Side-chain swaps in a minibinder against a NifU C-terminal domain protein

The target was the NIF system FeS cluster assembly NifU C-terminal domain-containing protein from a Planctomycetota bacterium.

Target sequence: MTTPPDDSHIRRIQVLCDEVVAPLFDLETSRLRVVAIDGPVAQVRLEGACAGCANSNRLLFAEIEALLKYHQDSVEYLEVVP

Starting minibinder: SELEELIAAARGIKAYKRARRAGVSREEAFEIAFRIFYDMMRENGMDDERELRRMFEEFLRIFVPN

All structures and effects described here are computed predictions, and none was tested experimentally.

When L6F+I7L+A10S was introduced into helix 1 of the starting binder, the first template, the predicted complex was weaker. Binder L6 had rested against target V20, L67, Y70 and H71, I7 against target E19, and A10 against target V20, P23 and L24. The variant could not be placed reliably. A hydroxyl at position 10 may have suited that nonpolar patch poorly, but no swap was isolated.

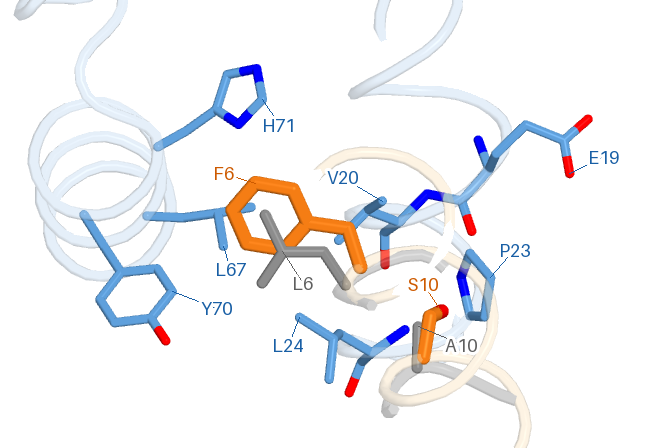
L6F and A10S near target V20, P23, L24 and H71, with old side chains gray, new ones orange and target residues blue. The close-ups each come from a single predicted structure, whose polar contacts are dashed; only those that persist from model to model count as bonds in the text.

It seemed that F59V+F63M, in helix 3, left predicted affinity lower. Binder F59 had contacted target Y70, and F63 had covered target L24 and L67. No dependable binding mode emerged, perhaps because removing both rings left too little hydrophobic surface.

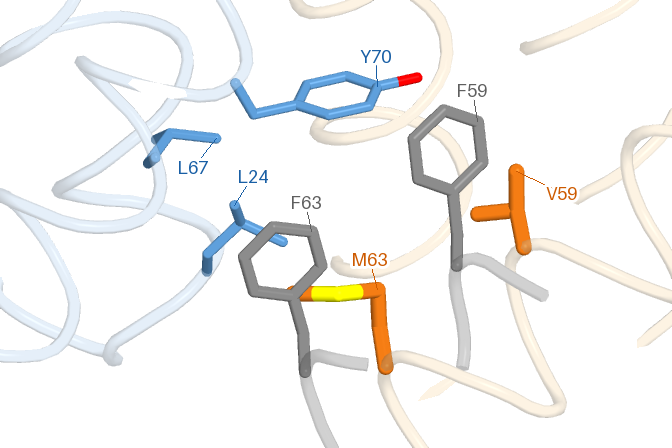
F59V and F63M beside target L24, L67 and Y70.

The next step examined A10F+I13T+R21W, which diminished modelled binding. It put a large ring where binder A10 had fitted closely, made position 13 more polar beside target L24, and removed the charge that paired R21 with target D26. Any of these could explain why the binder's position became uncertain.

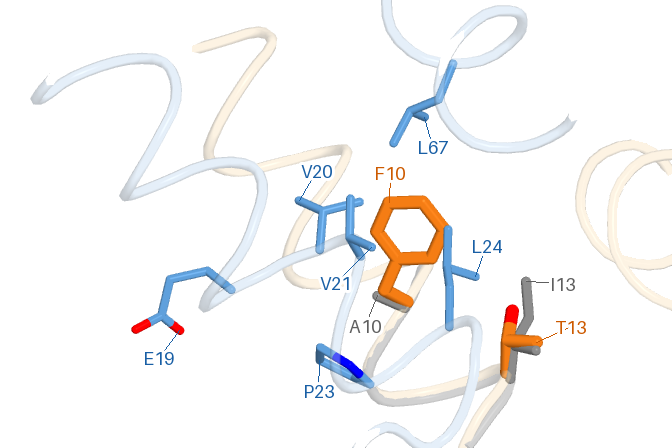
A10F and I13T near target V20, P23 and L24.

With L6K+R18T, the complex was expected to be less stable. Binder R18 had made no lasting contact, whereas L6 had lain among largely nonpolar target residues. The cost of burying a lysine there was a plausible cause, although no reliable structure was available to confirm it.

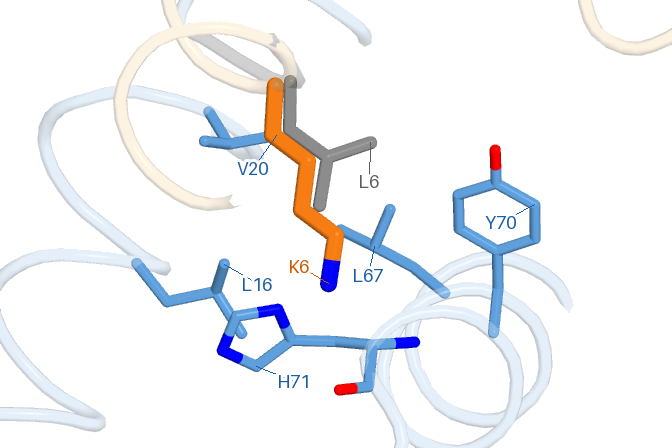
L6K among target V20, L67, Y70 and H71.

When E2W+L3T+R21W was introduced, the modelled complex was weaker. Near the binder's N-terminus, E2 had only grazed target Y70 and H71, and L3 target L16, V20 and H71. The variant had no well-defined placement, and loss of the R21 salt bridge to target D26 may have contributed.

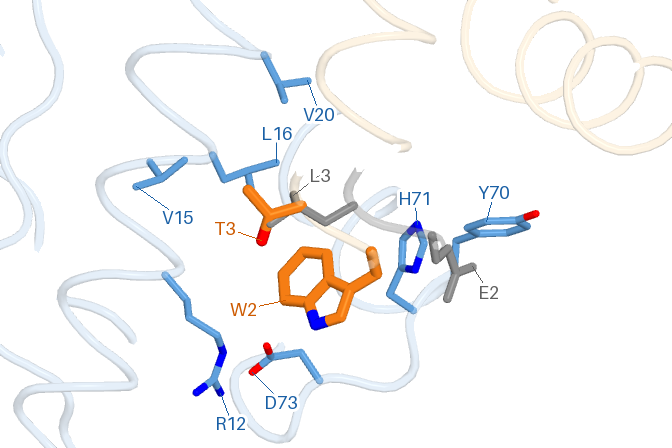
E2W and L3T near target L16, V20, Y70 and H71.

A10L+R18E appeared to lower predicted affinity. Leucine may have crowded target V20, P23 and L24, which had accommodated alanine's methyl group, while glutamate added negative charge against an acidic target. The binding geometry was unresolved, and the starting design remained the template.

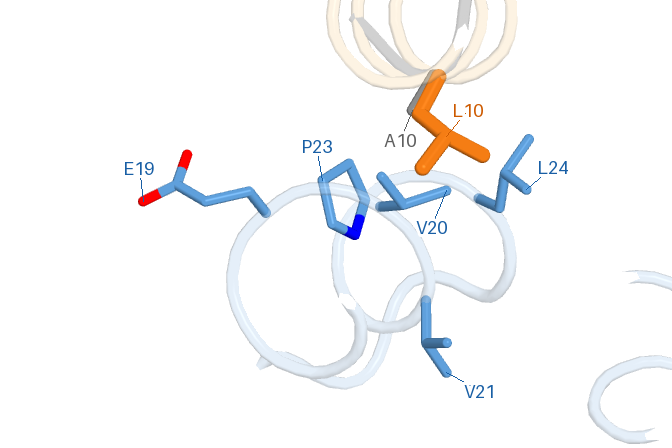
A10L facing target V20, P23 and L24.

K14R, in helix 1, was examined alone and enhanced predicted binding. Lysine had touched target P23, whereas arginine reached both P23 and D26, and binder R18 gained a salt bridge to target D26. The broad guanidinium group probably suited the edge of this acidic loop. The variant became the template.

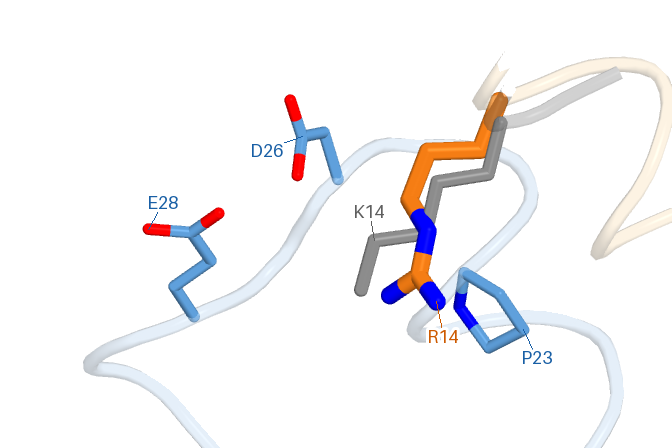
K14R beside target P23, D26 and E28.

Once the binder acquired L6T+K17R+F63Y, the complex was expected to be more stable. T6 traded leucine's wider packing for a hydrogen bond and contact with target H71. K17 had hydrogen-bonded to the backbone of target L24; R17 bonded to the backbones of both P23 and L24 and lay against target D26 in a salt bridge. Y63 kept target L24 and exchanged L67 for F25. Elsewhere, binder E2 engaged target Y70 and L3 engaged target H71, while I7, A10 and I13 drew away from target E19, V20 and L24, respectively. The new polar bonds may have outweighed the lost packing, though no single swap could be credited. All three were carried forward.

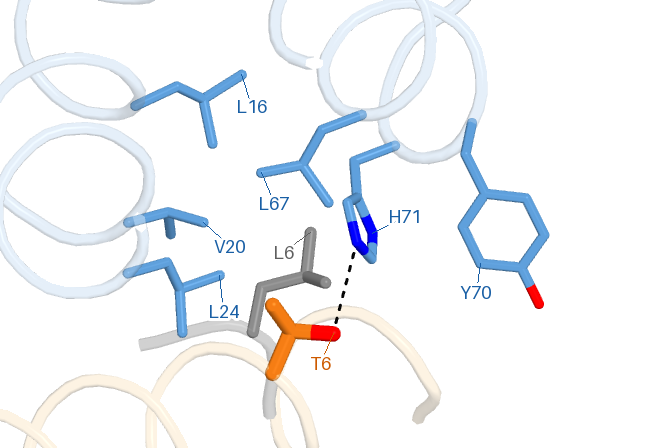
L6T near target V20, L67, Y70 and H71.

When R18Q+R21Q+Y63H was introduced, the predicted complex was about as tight as before. Binder R18, by now paired with target E28, lost its salt bridge, as did R21 with target D26. H63 stayed against target L24 and F25 and added a hydrogen bond to the L24 backbone, while binder R14 engaged target E19 and the D18 backbone. Gains and losses apparently cancelled, and the template was unchanged.

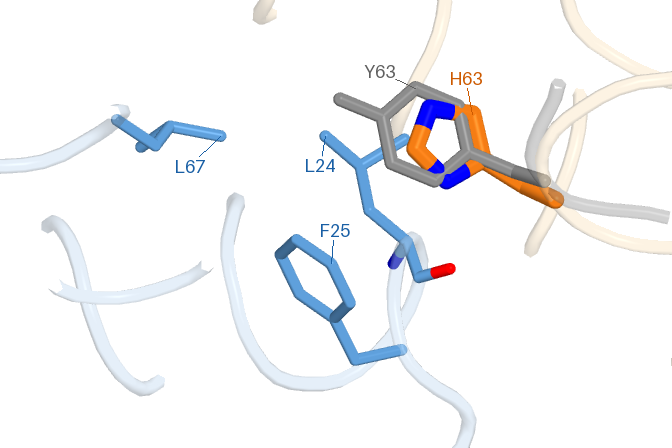
Y63H beside target L24, F25 and L67.

It seemed that E2L left computed affinity lower. In the binder's N-terminal loop, leucine still lay against target Y70 but could not form glutamate's hydrogen bond. This suggested that packing alone did not replace a polar link to that tyrosine.

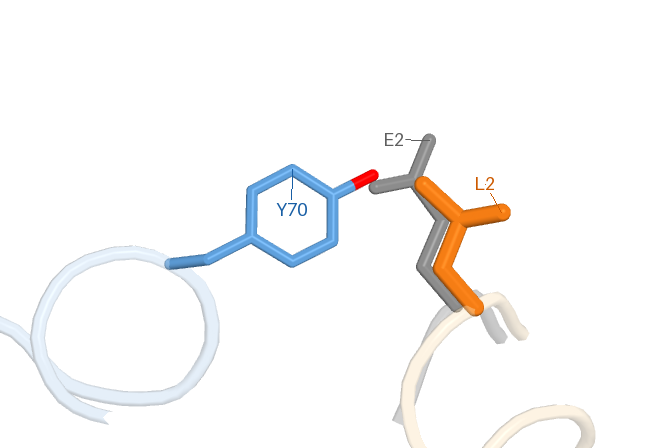
E2L next to target Y70.

The following step examined T6L+I7R+A10V, which greatly diminished modelled binding. It removed the hydroxyl that bonded to target H71, added a charge where I7 had skimmed target V20, and put a branched side chain against target P23 and L24. No credible placement remained. Crowding at position 10 would fit the earlier steps, but the swaps were not separated.

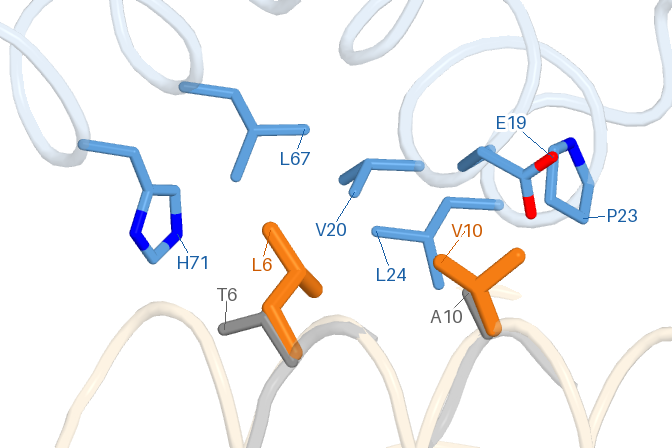
T6L and A10V near target V20, P23, L24 and H71.

With L3I+I13V+R18N, the complex was expected to be far less stable. Binder residue 3 moved from target H71 to L16, V13 settled against target L24, and N18 kept only a faint contact with target E28 in place of a salt bridge. Binder T6 and A10 both gained packing with target V20. These mixed changes did not explain so large a loss.

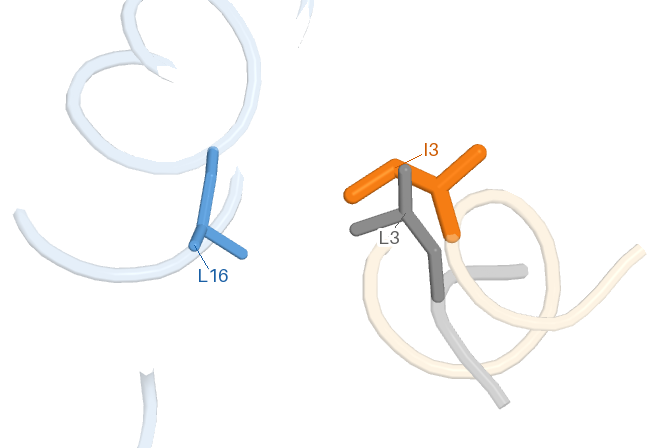
L3I next to target L16.

When L3M+R11Q was introduced, the predicted complex was much weaker. Binder L3 had leaned on target H71, and R11 had only brushed target E19. The variant could not be positioned with confidence. Leucine's shape or the charge at position 11 may have mattered more than these modest contacts suggested.

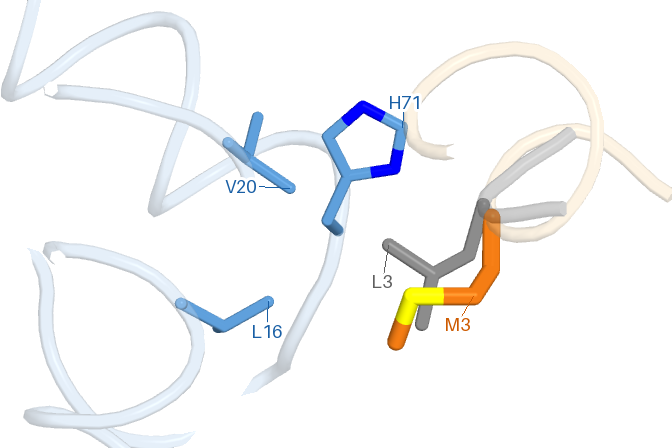
L3M near target L16, V20 and H71.

E2S+L52A appeared to raise predicted affinity. S2 gave up glutamate's contacts with target Y70 and scarcely reached target H71, but the backbone of binder S1 now hydrogen-bonded to Y70. A small residue may have let the terminus take over that bond. Position 52, in helix 3, had no persistent target contact before or after, though an indirect effect remained possible. Both swaps entered the template.

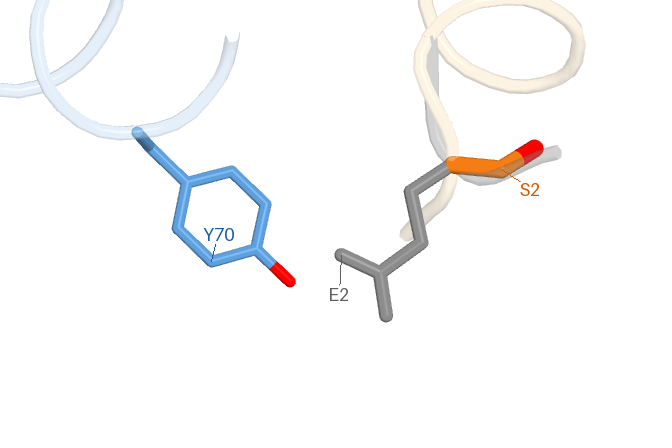
E2S next to target Y70.

I7R+R18Q+E58R was examined next and enhanced computed binding. Where I7 had hardly met target V20, R7 formed a salt bridge with target E19, and binder R14 gained a hydrogen bond to the target D18 backbone. Q18 lost the bridge to target E28, and position 58 in helix 3 stayed out of regular contact. The new ion pair and a more positive binder plausibly suited this acidic surface. The variant became the template.

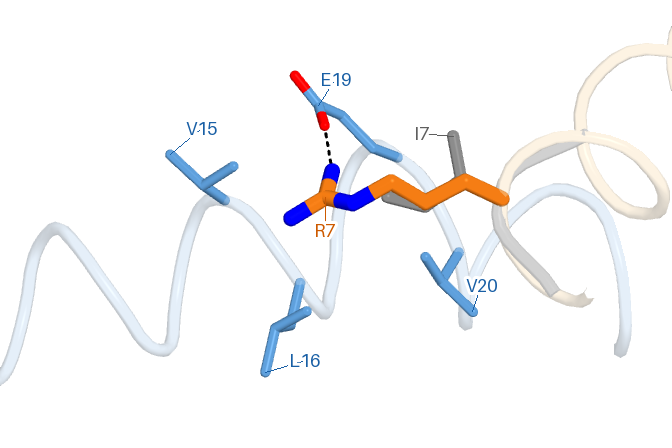
I7R near target V15, L16, E19 and V20.

Once the binder acquired R17K, the complex was expected to be far less stable. R17 had held the backbones of target P23 and L24 together with the D26 side chain, and without it no reliable arrangement was found. Because lysine preserved the charge, this template probably depended on arginine's reach and multiple hydrogen-bond donors.

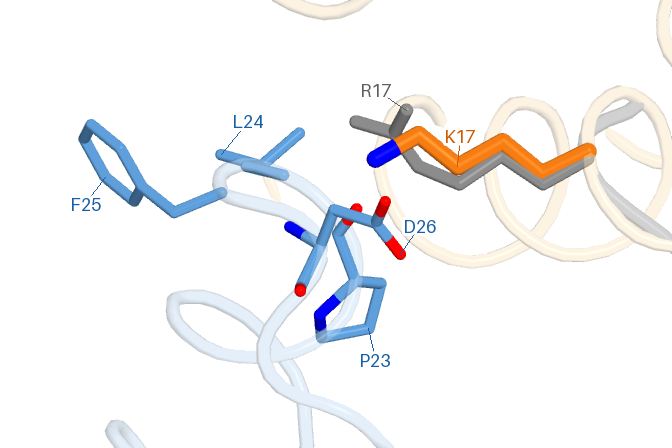
R17K beside target P23, L24, F25 and D26.

When R17K+V24K+Y63F was introduced, the modelled complex was much weaker. Binder V24 had sat in a loop without stable target contact, and Y63 had covered target L24 and F25. The variant's placement was uncertain. Since R17K alone had caused a large loss, little could be inferred about the other swaps.

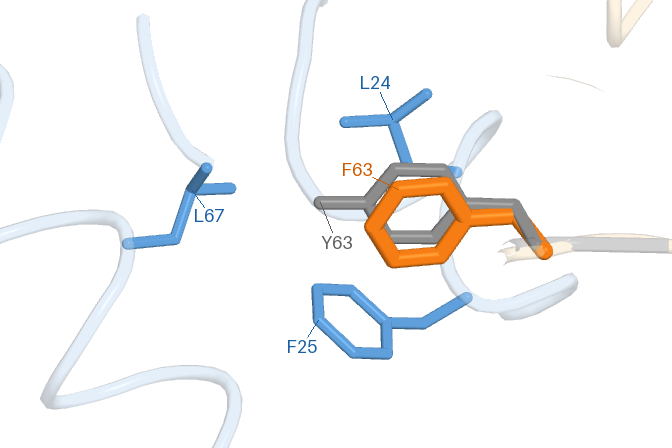
Y63F beside target L24, F25 and L67.

The best design carried E2S+L6T+I7R+K14R+K17R+R18Q+L52A+E58R+F63Y and was predicted to bind far better than the start, through a confidently modelled interface.

Final sequence: SSLEETRAAARGIRAYRQARRAGVSREEAFEIAFRIFYDMMRENGMDDEREARRMFERFLRIYVPN

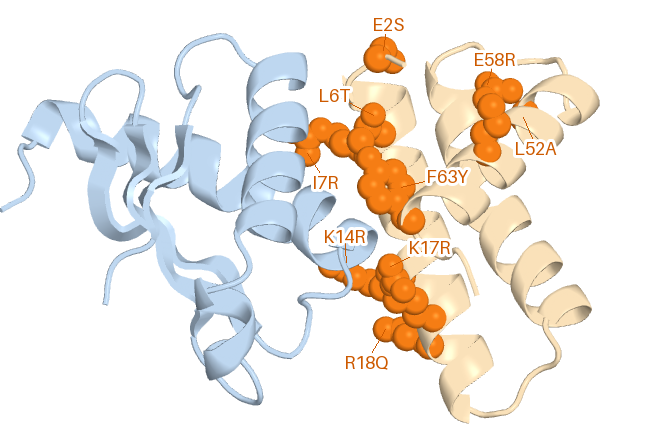
The final complex, with the target pale blue, the binder pale orange and side chains that differ from the start as orange spheres.

Overall, the predictions favored arginines along helix 1, facing the target's acidic side chains and exposed backbone. Single swaps supported arginine over lysine at binder position 17, which gripped target P23, L24 and D26, and at position 14, which finally met target D18, P23 and E28. Binder R7 and R21 added salt bridges to target E19 and D26, with less direct evidence of benefit. The remaining interface used leucine at position 3 against target L16 and H71, threonine at 6 bonded to H71, a small alanine at 10 against target V20, P23 and L24, and an aromatic ring at 63 over target L24 and F25. A polar residue was preferred at position 2. The predictions argued against lysine at 17 and leucine at 2 and, from combined swaps only, against replacing L3, enlarging A10, placing lysine at 6 or removing both rings at 59 and 63.